# Fitting a nanobody to a DUF3310 protein

A leucine on a strand of the target offers a greasy landing spot in a site that is also rich in charged side chains. The target is a DUF3310 domain-containing protein from a Bacteroidota bacterium, and the binder is a nanobody, a single antibody domain with binding loops called CDR1, CDR2 and CDR3.

Target sequence: MNYDEFVTEEKAIEANHSDFFTAGKKLSDYILIVFNLRTGYKRHEWINEKGLSADVKNDVKEFLARLEESKQQA

Starting nanobody: QVQLVESGGGLVQAGGSLRLSCAASGYTYSIDVMGWYRQAPGKERELVAGIRLFNGNTYYADSVKGRFTISRDNAKNTVYLQMNSLKPEDTAVYYCAALPGDPNGNDYWGQGTQVTVSS

Backbone model:
């Protein structure tokens, strides 16, 4: 997954859950995703996992699973 | 190959302000996020604030949101942490970080700067 795809998917989560991500809330309030432009997804760190609704958290975890799969492609 | 130089720590009274600086030098092309972590005695190191260099997105721990502001000088690979309305619980060693700091994905850390907030 390249950087543009990563950014696009991150924004799609926010758009798909616009009722949760109201004015001033962003996915970056809840999770830090570290991405190397040359090698791709590196890791994530939760900022506030408990603050996410179940639906948002599920989509984020599915996104993280896809990022992990991209690390393992050789 | 990346060096991080921190400054700006010190002693301040509760309600006061401090501004931390971290300058990155060397091979900085692999850095995705620059930011600040802190560690108080007996506690685990925790993220305080971060900024993604490519698009400027910011990250804040809940405990500092609204009080601390991270910013970047695009010309110098330098990030700043403006810390306002300081509380005694903000007392910690503050570490600058480059995440990752090299093409192999290793993180780089500053030596740390002490921030002490007296009541």
């Amino acid at each position: 997954m390249n950087y543009d795809e990563f950014v696009t998917e991150e924004k799609a989560i926010e758009a798909n859950h616009s009722d949760f991500f109201t004015a001033g809330k962003k996915l970056s309030d809840y999770i830090l995703i570290v991405f190397n432009l040359r090698t791709g997804y590196k890791r994530h760190e939760w900022i506030n996992e408990k603050g996410l609704s179940a639906d948002v958290k599920n989509d984020v975890k599915e996104f993280l699973a896809r990022l992990e799969e991209s690390k393992q492609q050789a | 190959q990346v060096q991080l130089v921190e400054s700006g720590g010190g002693l301040v009274q509760a309600g006061g302000s401090l501004r931390l600086s971290c300058a990155a030098s060397g091979y900085t092309y692999s850095i995705d996020v620059m930011g600040w972590y802190r560690q108080a005695p007996g506690k685990e190191r925790e993220l305080v604030a971060g900024i993604r260099l490519f698009n400027g997105n910011t990250y804040y721990a809940d405990s500092v949101k609204g009080r601390f502001t991270i910013s970047r000088d695009n010309a110098k690979n330098t990030v700043y942490l403006q810390m306002n309305s300081l509380k005694p619980e903000d007392t910690a060693v503050y570490y600058c970080a480059a995440l990752p700091g090299d093409p192999n994905g290793n993180d780089y850390w500053g030596q740390g700067t002490q921030v002490t907030v007296s009541s």

Residues are numbered sequentially along each chain, not by an antibody scheme. The target's leucine is Leu32, and binder Val33 and Tyr59 start out resting against it. Every structure and outcome here is a computed view of the interface, not a laboratory measurement. Each trial is compared with the reference, meaning the best design so far.

## Trial 1: G105E

How would G105E change the binder's modelled engagement with the target?

Prediction: It strengthens engagement, and the variant becomes the reference.

In CDR3, Gly105 hydrogen-bonds through its backbone to target Lys42. Glu105 keeps that bond, and the backbones of binder Pro100 and Asp102 now reach the same lysine, although CDR2 loses contacts with target Phe6, Ser28 and Ile31. The new side chain has no direct partner, so it may help by settling the loop, being less flexible in its backbone than glycine.

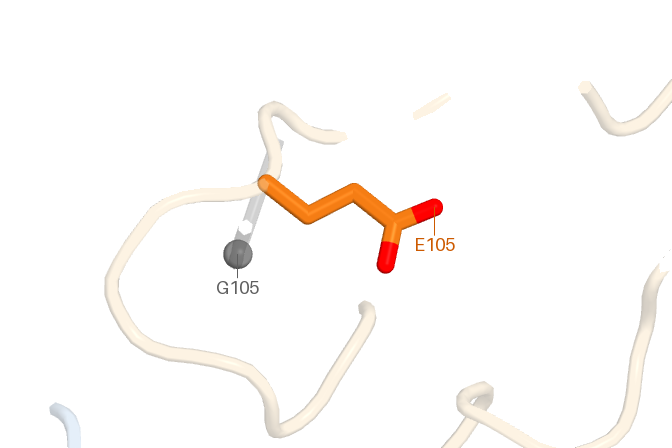
G105E is shown with the old binder laid onto the new pose, old side chain gray and new orange; target residues, blue in close-ups, are too distant to appear here. Here and below, any dashes link polar atoms that lie close in one sampled model; only those that persist from model to model count as bonds in the text.

## Trial 2: N57Y

With N57Y, is the binder expected to become less sticky toward the target?

Prediction: Yes, far less sticky.

Asn57 in CDR2 only grazes target Tyr3. With tyrosine there, the binder cannot be placed reliably. The ring may be too bulky for this spot, and the reference keeps asparagine.

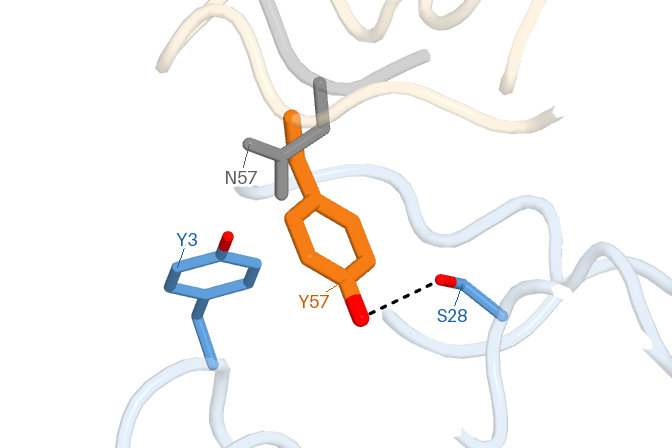
N57Y is shown with target Tyr3 and Ser28.

## Trial 3: G101S

If we swap in G101S, does the modelled binder hold onto the target any differently?

Prediction: Yes, it loses much of its hold.

Gly101 in CDR3 lies lightly against target Val34, Phe35, Asn36, Thr39 and Lys42. The serine variant yields no trustworthy complex. Even a small side chain may crowd this close approach, or the loop may need a bend that glycine makes most easily. Glycine stays.

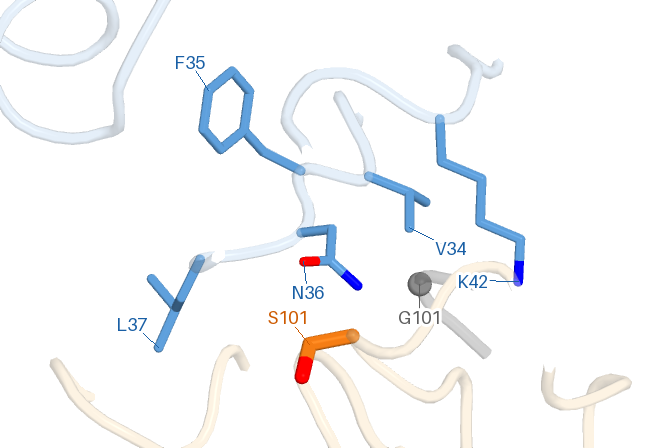
G101S is shown with target Val34, Phe35, Asn36, Leu37 and Lys42.

## Trial 4: S30G, V33I, N57Q and N104S

Does the variant with S30G, V33I, N57Q and N104S show enhanced predicted affinity over the reference?

Prediction: Yes, enhanced, and all four changes carry forward.

Where Asn57 only brushed target Tyr3, the longer Gln57 hydrogen-bonds to target Ser28. In CDR1, Ile33 rests on target Leu32 as valine did, with a little more hydrocarbon to offer. Binder Leu47 now meets that leucine too, and binder Tyr59 regains target Ile31. Binder positions 30 and 104 have no lasting contact before or after. The new bond and fuller packing are both plausible causes, but no single change can take the credit.

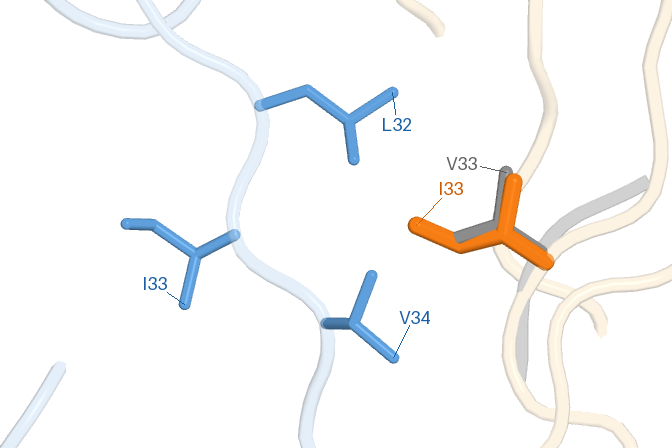
V33I is shown with target Leu32, Ile33 and Val34.

## Trial 5: R52V, T58Y, Y59V and G101W

Could R52V, T58Y, Y59V and G101W give the binder a tighter computed hold?

Prediction: No, a far looser hold, so the reference stands.

In the reference, binder Arg52 leans on target Tyr3 and bonds to the backbone of target Ile33. Binder Tyr59 covers target Ser28, Ile31, Leu32 and Ile47, while binder Thr58 and Gly101 make only light contact. The variant has no dependable placement. The valines probably give up useful contacts, and tryptophan goes where even serine fared badly, but these effects cannot be separated.

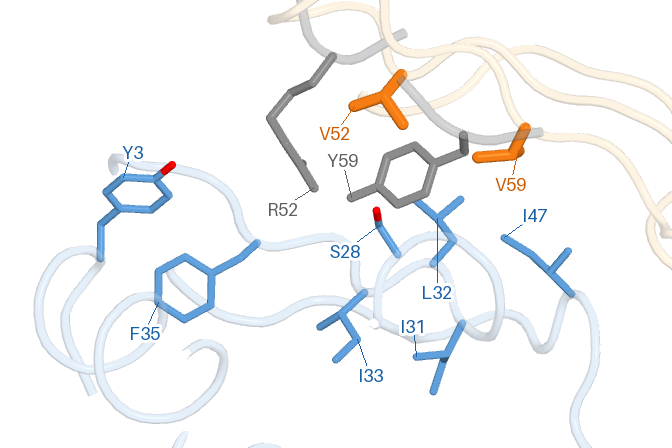
Y59V and R52V are shown with target Tyr3, Ser28, Ile31, Leu32, Ile33, Phe35 and Ile47.

## Trial 6: Q57T

How would Q57T change the binder's predicted engagement?

Prediction: It weakens engagement.

Gln57 hydrogen-bonds to target Ser28, whereas Thr57 scarcely reaches it. Threonine is polar too, but short and branched, which suggests that this CDR2 position benefits from a slender side chain with reach. Glutamine stays.

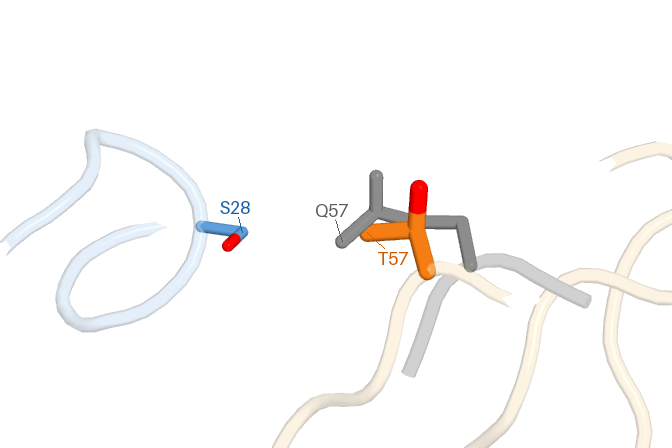
Q57T is shown with target Ser28.

## Trial 7: D32G, R52F, G101Y and P103Y

With D32G, R52F, G101Y and P103Y, does the modelled binder become less sticky?

Prediction: Yes, much less sticky, and none of the changes is kept.

Asp32 in CDR1 sits against target Val34 and Phe35 and bonds to the latter's backbone, much as binder Arg52 does with target Ile33. Glycine and phenylalanine cannot supply those side-chain bonds. Meanwhile, large rings replace the lightly touching Gly101 and Pro103 in CDR3. No reliable complex emerges, and any of these changes could contribute.

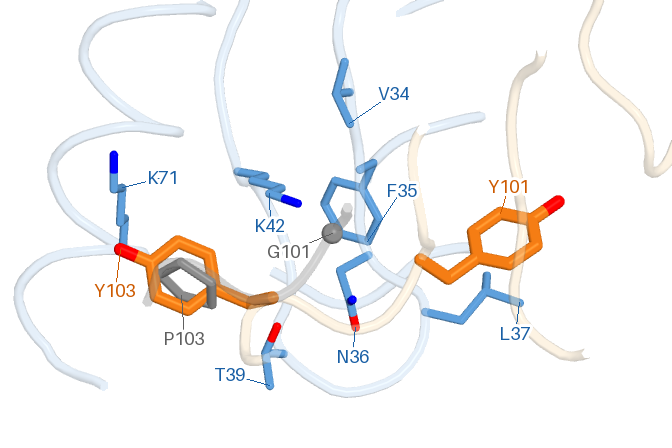
P103Y and G101Y are shown with target Val34, Phe35, Asn36, Leu37, Thr39, Lys42 and Lys71.

## Trial 8: Y59R

If we swap in Y59R, is the binder expected to hold on any differently?

Prediction: Yes, it holds on better, and this becomes the reference.

Arg59 in CDR2 keeps tyrosine's packing against target Ser28, Leu32 and Ile47, giving up Ile31. The backbones of binder Thr58 and Tyr60 gain hydrogen bonds to target Ser28 and Asp29, respectively, and binder Gln57 moves its bond from target Ser28 to Glu10. Arginine's flexible hydrocarbon stem may stand in for the ring while letting the neighbouring backbone settle against the target.

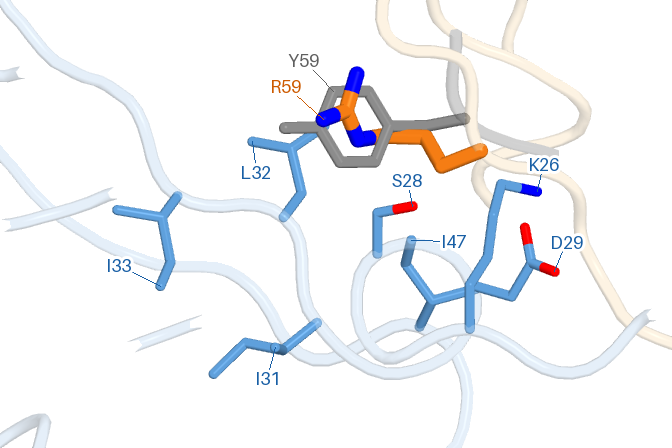
Y59R is shown with target Lys26, Ser28, Asp29, Ile31, Leu32, Ile33 and Ile47.

## Trial 9: P103Y

Does the P103Y variant show enhanced computed affinity over the reference?

Prediction: No, greatly diminished, so proline stays.

Pro103 in CDR3 skims target Thr39 and Lys42. Tyr103 instead lies against target Arg38 and bonds through its backbone to target Asn36. Binder Arg52 and Pro100 gain packing on target Phe6 and Val34, respectively. However, Pro100 loses its bond to target Lys42, and binder Leu47 and Leu99 both leave target Leu32. The ring seems to gain its contacts at the expense of more valuable ones.

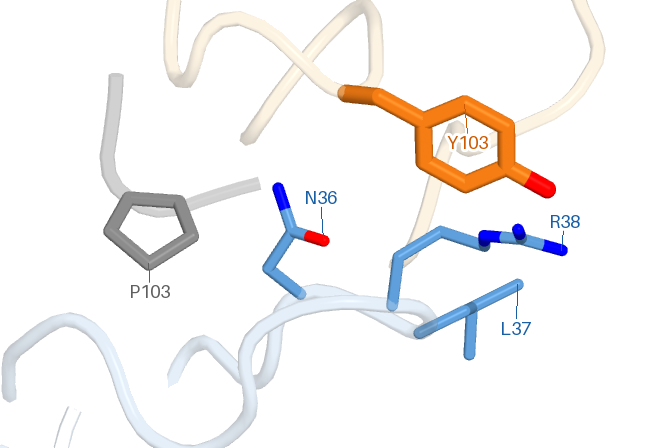
P103Y is shown with target Asn36, Leu37 and Arg38, the old binder laid onto the new pose.

## Trial 10: P103D

Could P103D give the binder a tighter predicted hold?

Prediction: No, the hold stays similar.

Asp103 replaces proline's glancing contacts with a salt bridge to target Lys71, leaving the rest of the interface intact. The charge pair may only repay the cost of shedding water. Proline does not appear essential, but it remains in the reference.

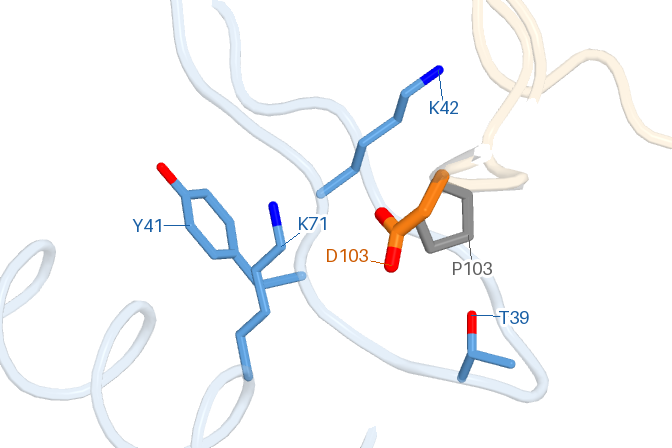
P103D is shown with target Thr39, Tyr41, Lys42 and Lys71.

## Trial 11: D102Q

How would D102Q change the binder's computed engagement?

Prediction: It leaves engagement about the same.

Both Asp102 and Gln102 bond to target Lys42 through the CDR3 backbone, which probably explains why the negative charge is dispensable. The reference keeps aspartate.

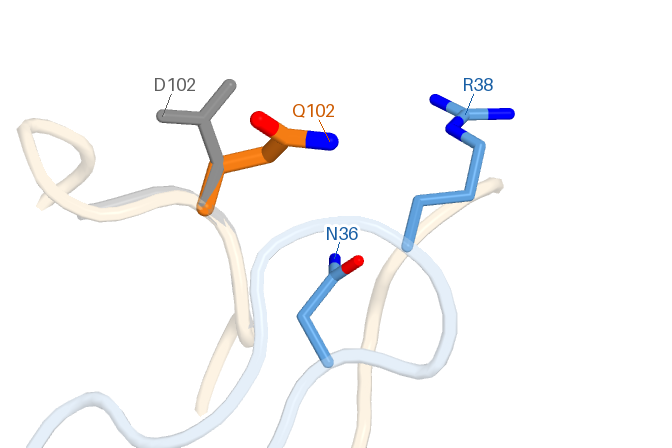
D102Q is shown with target Asn36 and Arg38.

## Trial 12: D107E

With D107E, is the binder predicted to become less sticky?

Prediction: Yes, far less sticky.

Asp107 in CDR3 forms a salt bridge with target Arg43. Glutamate has the same charge and just one more methylene group, yet the variant cannot be positioned with confidence. The bridge may depend on exact reach, so a conservative swap need not be harmless. Aspartate stays.

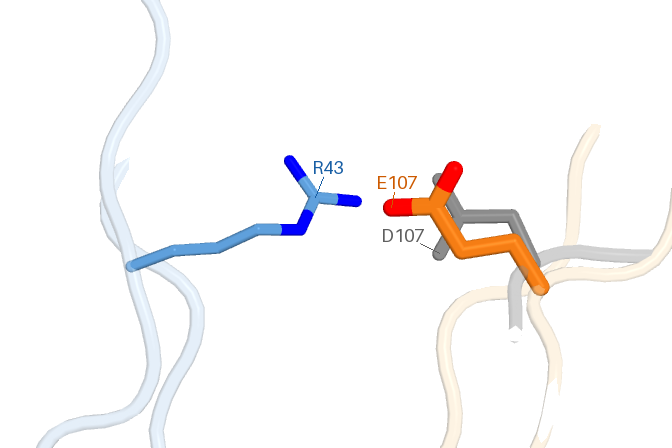
D107E is shown with target Arg43, the variant laid onto the earlier design's pose.

## Trial 13: Y29S, Q57N, R59Y and N106K

If we swap in Y29S, Q57N, R59Y and N106K, does the modelled hold differ?

Prediction: Yes, the binder loses much of its hold, and the reference stands.

Back at asparagine, binder position 57 loses its bond to target Glu10 and merely brushes target Tyr3. Binder Tyr59 meets target Ser28 and Leu32 but misses Ile47. The backbone bonds from binder Thr58 and Tyr60 disappear, as does binder Leu99's contact with target Leu32, though binder Asp62 gains a bond to target Asn48. Binder positions 29 and 106 have no stable contact either way. The CDR2 reversals are the likelier cause, but they are not tested alone here.

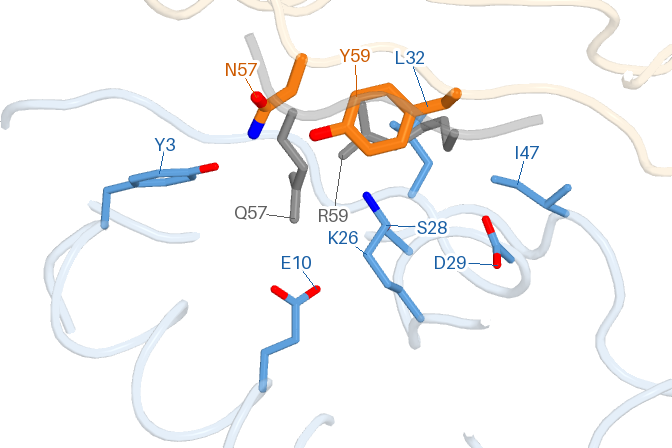
R59Y and Q57N are shown with target Tyr3, Glu10, Lys26, Ser28, Asp29, Leu32 and Ile47.

## Trial 14: D102S

Does the D102S variant show enhanced predicted affinity over the reference?

Prediction: No, comparable.

Ser102 keeps the backbone bond to target Lys42, just as aspartate and glutamine do. This CDR3 position seems to contribute mainly through its main chain. The change is not carried forward.

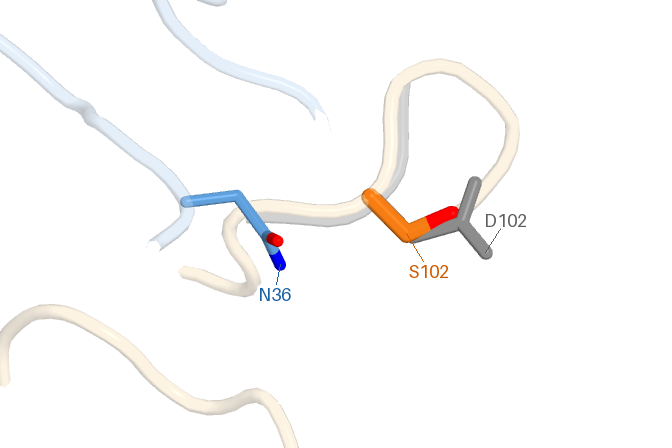
D102S is shown with target Asn36.

## Trial 15: R59Y, L99F, G101A and E105G

Could R59Y, L99F, G101A and E105G give the binder a tighter modelled hold?

Prediction: No, a much looser hold, and the reference is retained.

The binder shifts on the target. In CDR3, Phe99 touches target Val34 and Arg43, where leucine touched Leu32 and Val34. Binder Ala101 has no lasting contact, and Gly105 loses the bond to target Lys42. In CDR2, Tyr59 adds target Ile31, but bonds from Asn55, Gln57 and Thr58 to target Tyr3, Glu10 and Ser28 are lost. New contacts, including one from binder Gln57 to target Ser28, apparently fail to compensate. The loss cannot be pinned on one change.

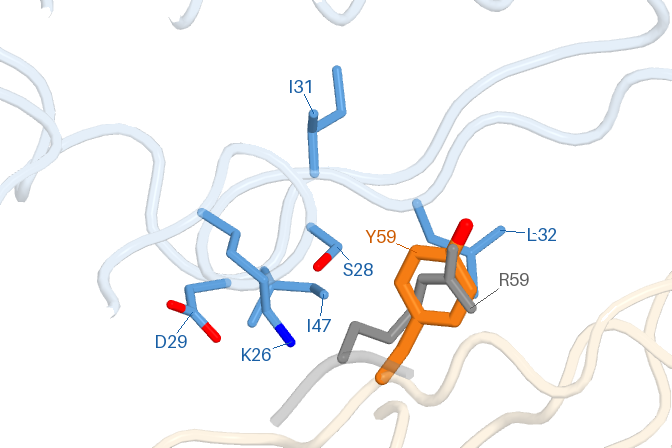
R59Y is shown with target Lys26, Ser28, Asp29, Ile31, Leu32 and Ile47.

## Trial 16: N55D

How would N55D change the binder's expected engagement?

Prediction: It leaves engagement essentially unchanged, so asparagine stays.

Asn55 in CDR2 hydrogen-bonds to target Tyr3, which Asp55 only grazes. Binder Arg52 trades its bond to the target Ile33 backbone for a salt bridge with target Glu10, while binder Arg59 and Tyr60 gain bonds to target Ser28 and Asn48. The gains and losses appear to cancel.

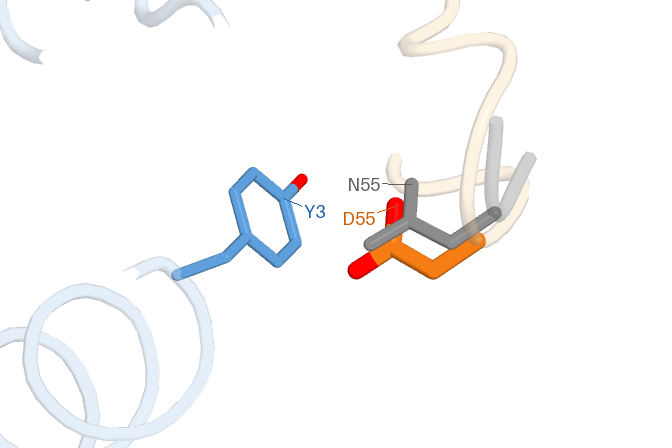
N55D is shown with target Tyr3.

## The resulting design

The best design overall comes from trial 8 and carries S30G, V33I, N57Q, Y59R, N104S and G105E. It is predicted to engage the target far better than the start, and its interface is modelled with confidence.

Final sequence: QVQLVESGGGLVQAGGSLRLSCAASGYTYGIDIMGWYRQAPGKERELVAGIRLFNGQTRYADSVKGRFTISRDNAKNTVYLQMNSLKPEDTAVYYCAALPGDPSENDYWGQGTQVTVSS

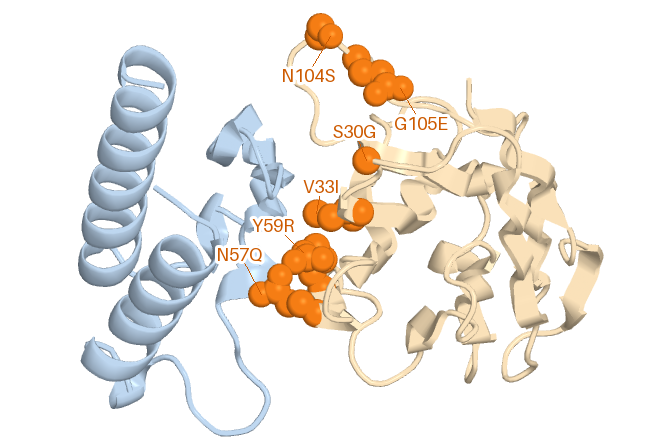
The whole complex is shown with the target pale blue, the binder pale orange and the side chains that differ from the start as orange spheres.

## What this target wants from a binder

The predictions favor hydrocarbon cover over target Leu32, supplied by binder Ile33, Leu47, Leu99 and probably the stem of Arg59. In CDR2, they prefer arginine to tyrosine at 59 and a long, slim polar side chain at 57, where glutamine outperforms threonine and tyrosine fares badly.

In CDR3, they favor a backbone that gathers around target Lys42, with glycine at 101 and glutamate at 105, plus a short aspartate at 107 facing target Arg43. Binder Asp32 and Arg52 bond to the backbone of a target strand and seem worth keeping, though they change only in groups. Framework Tyr37 and Lys65 pair with target Glu45 and Asp29 but are untested.

There is room for aspartate at binder positions 55 and 103, and for glutamine or serine at 102. The predictions argue against adding a side chain at 101, placing a bulky ring at 57 or 103, or lengthening the acid at 107.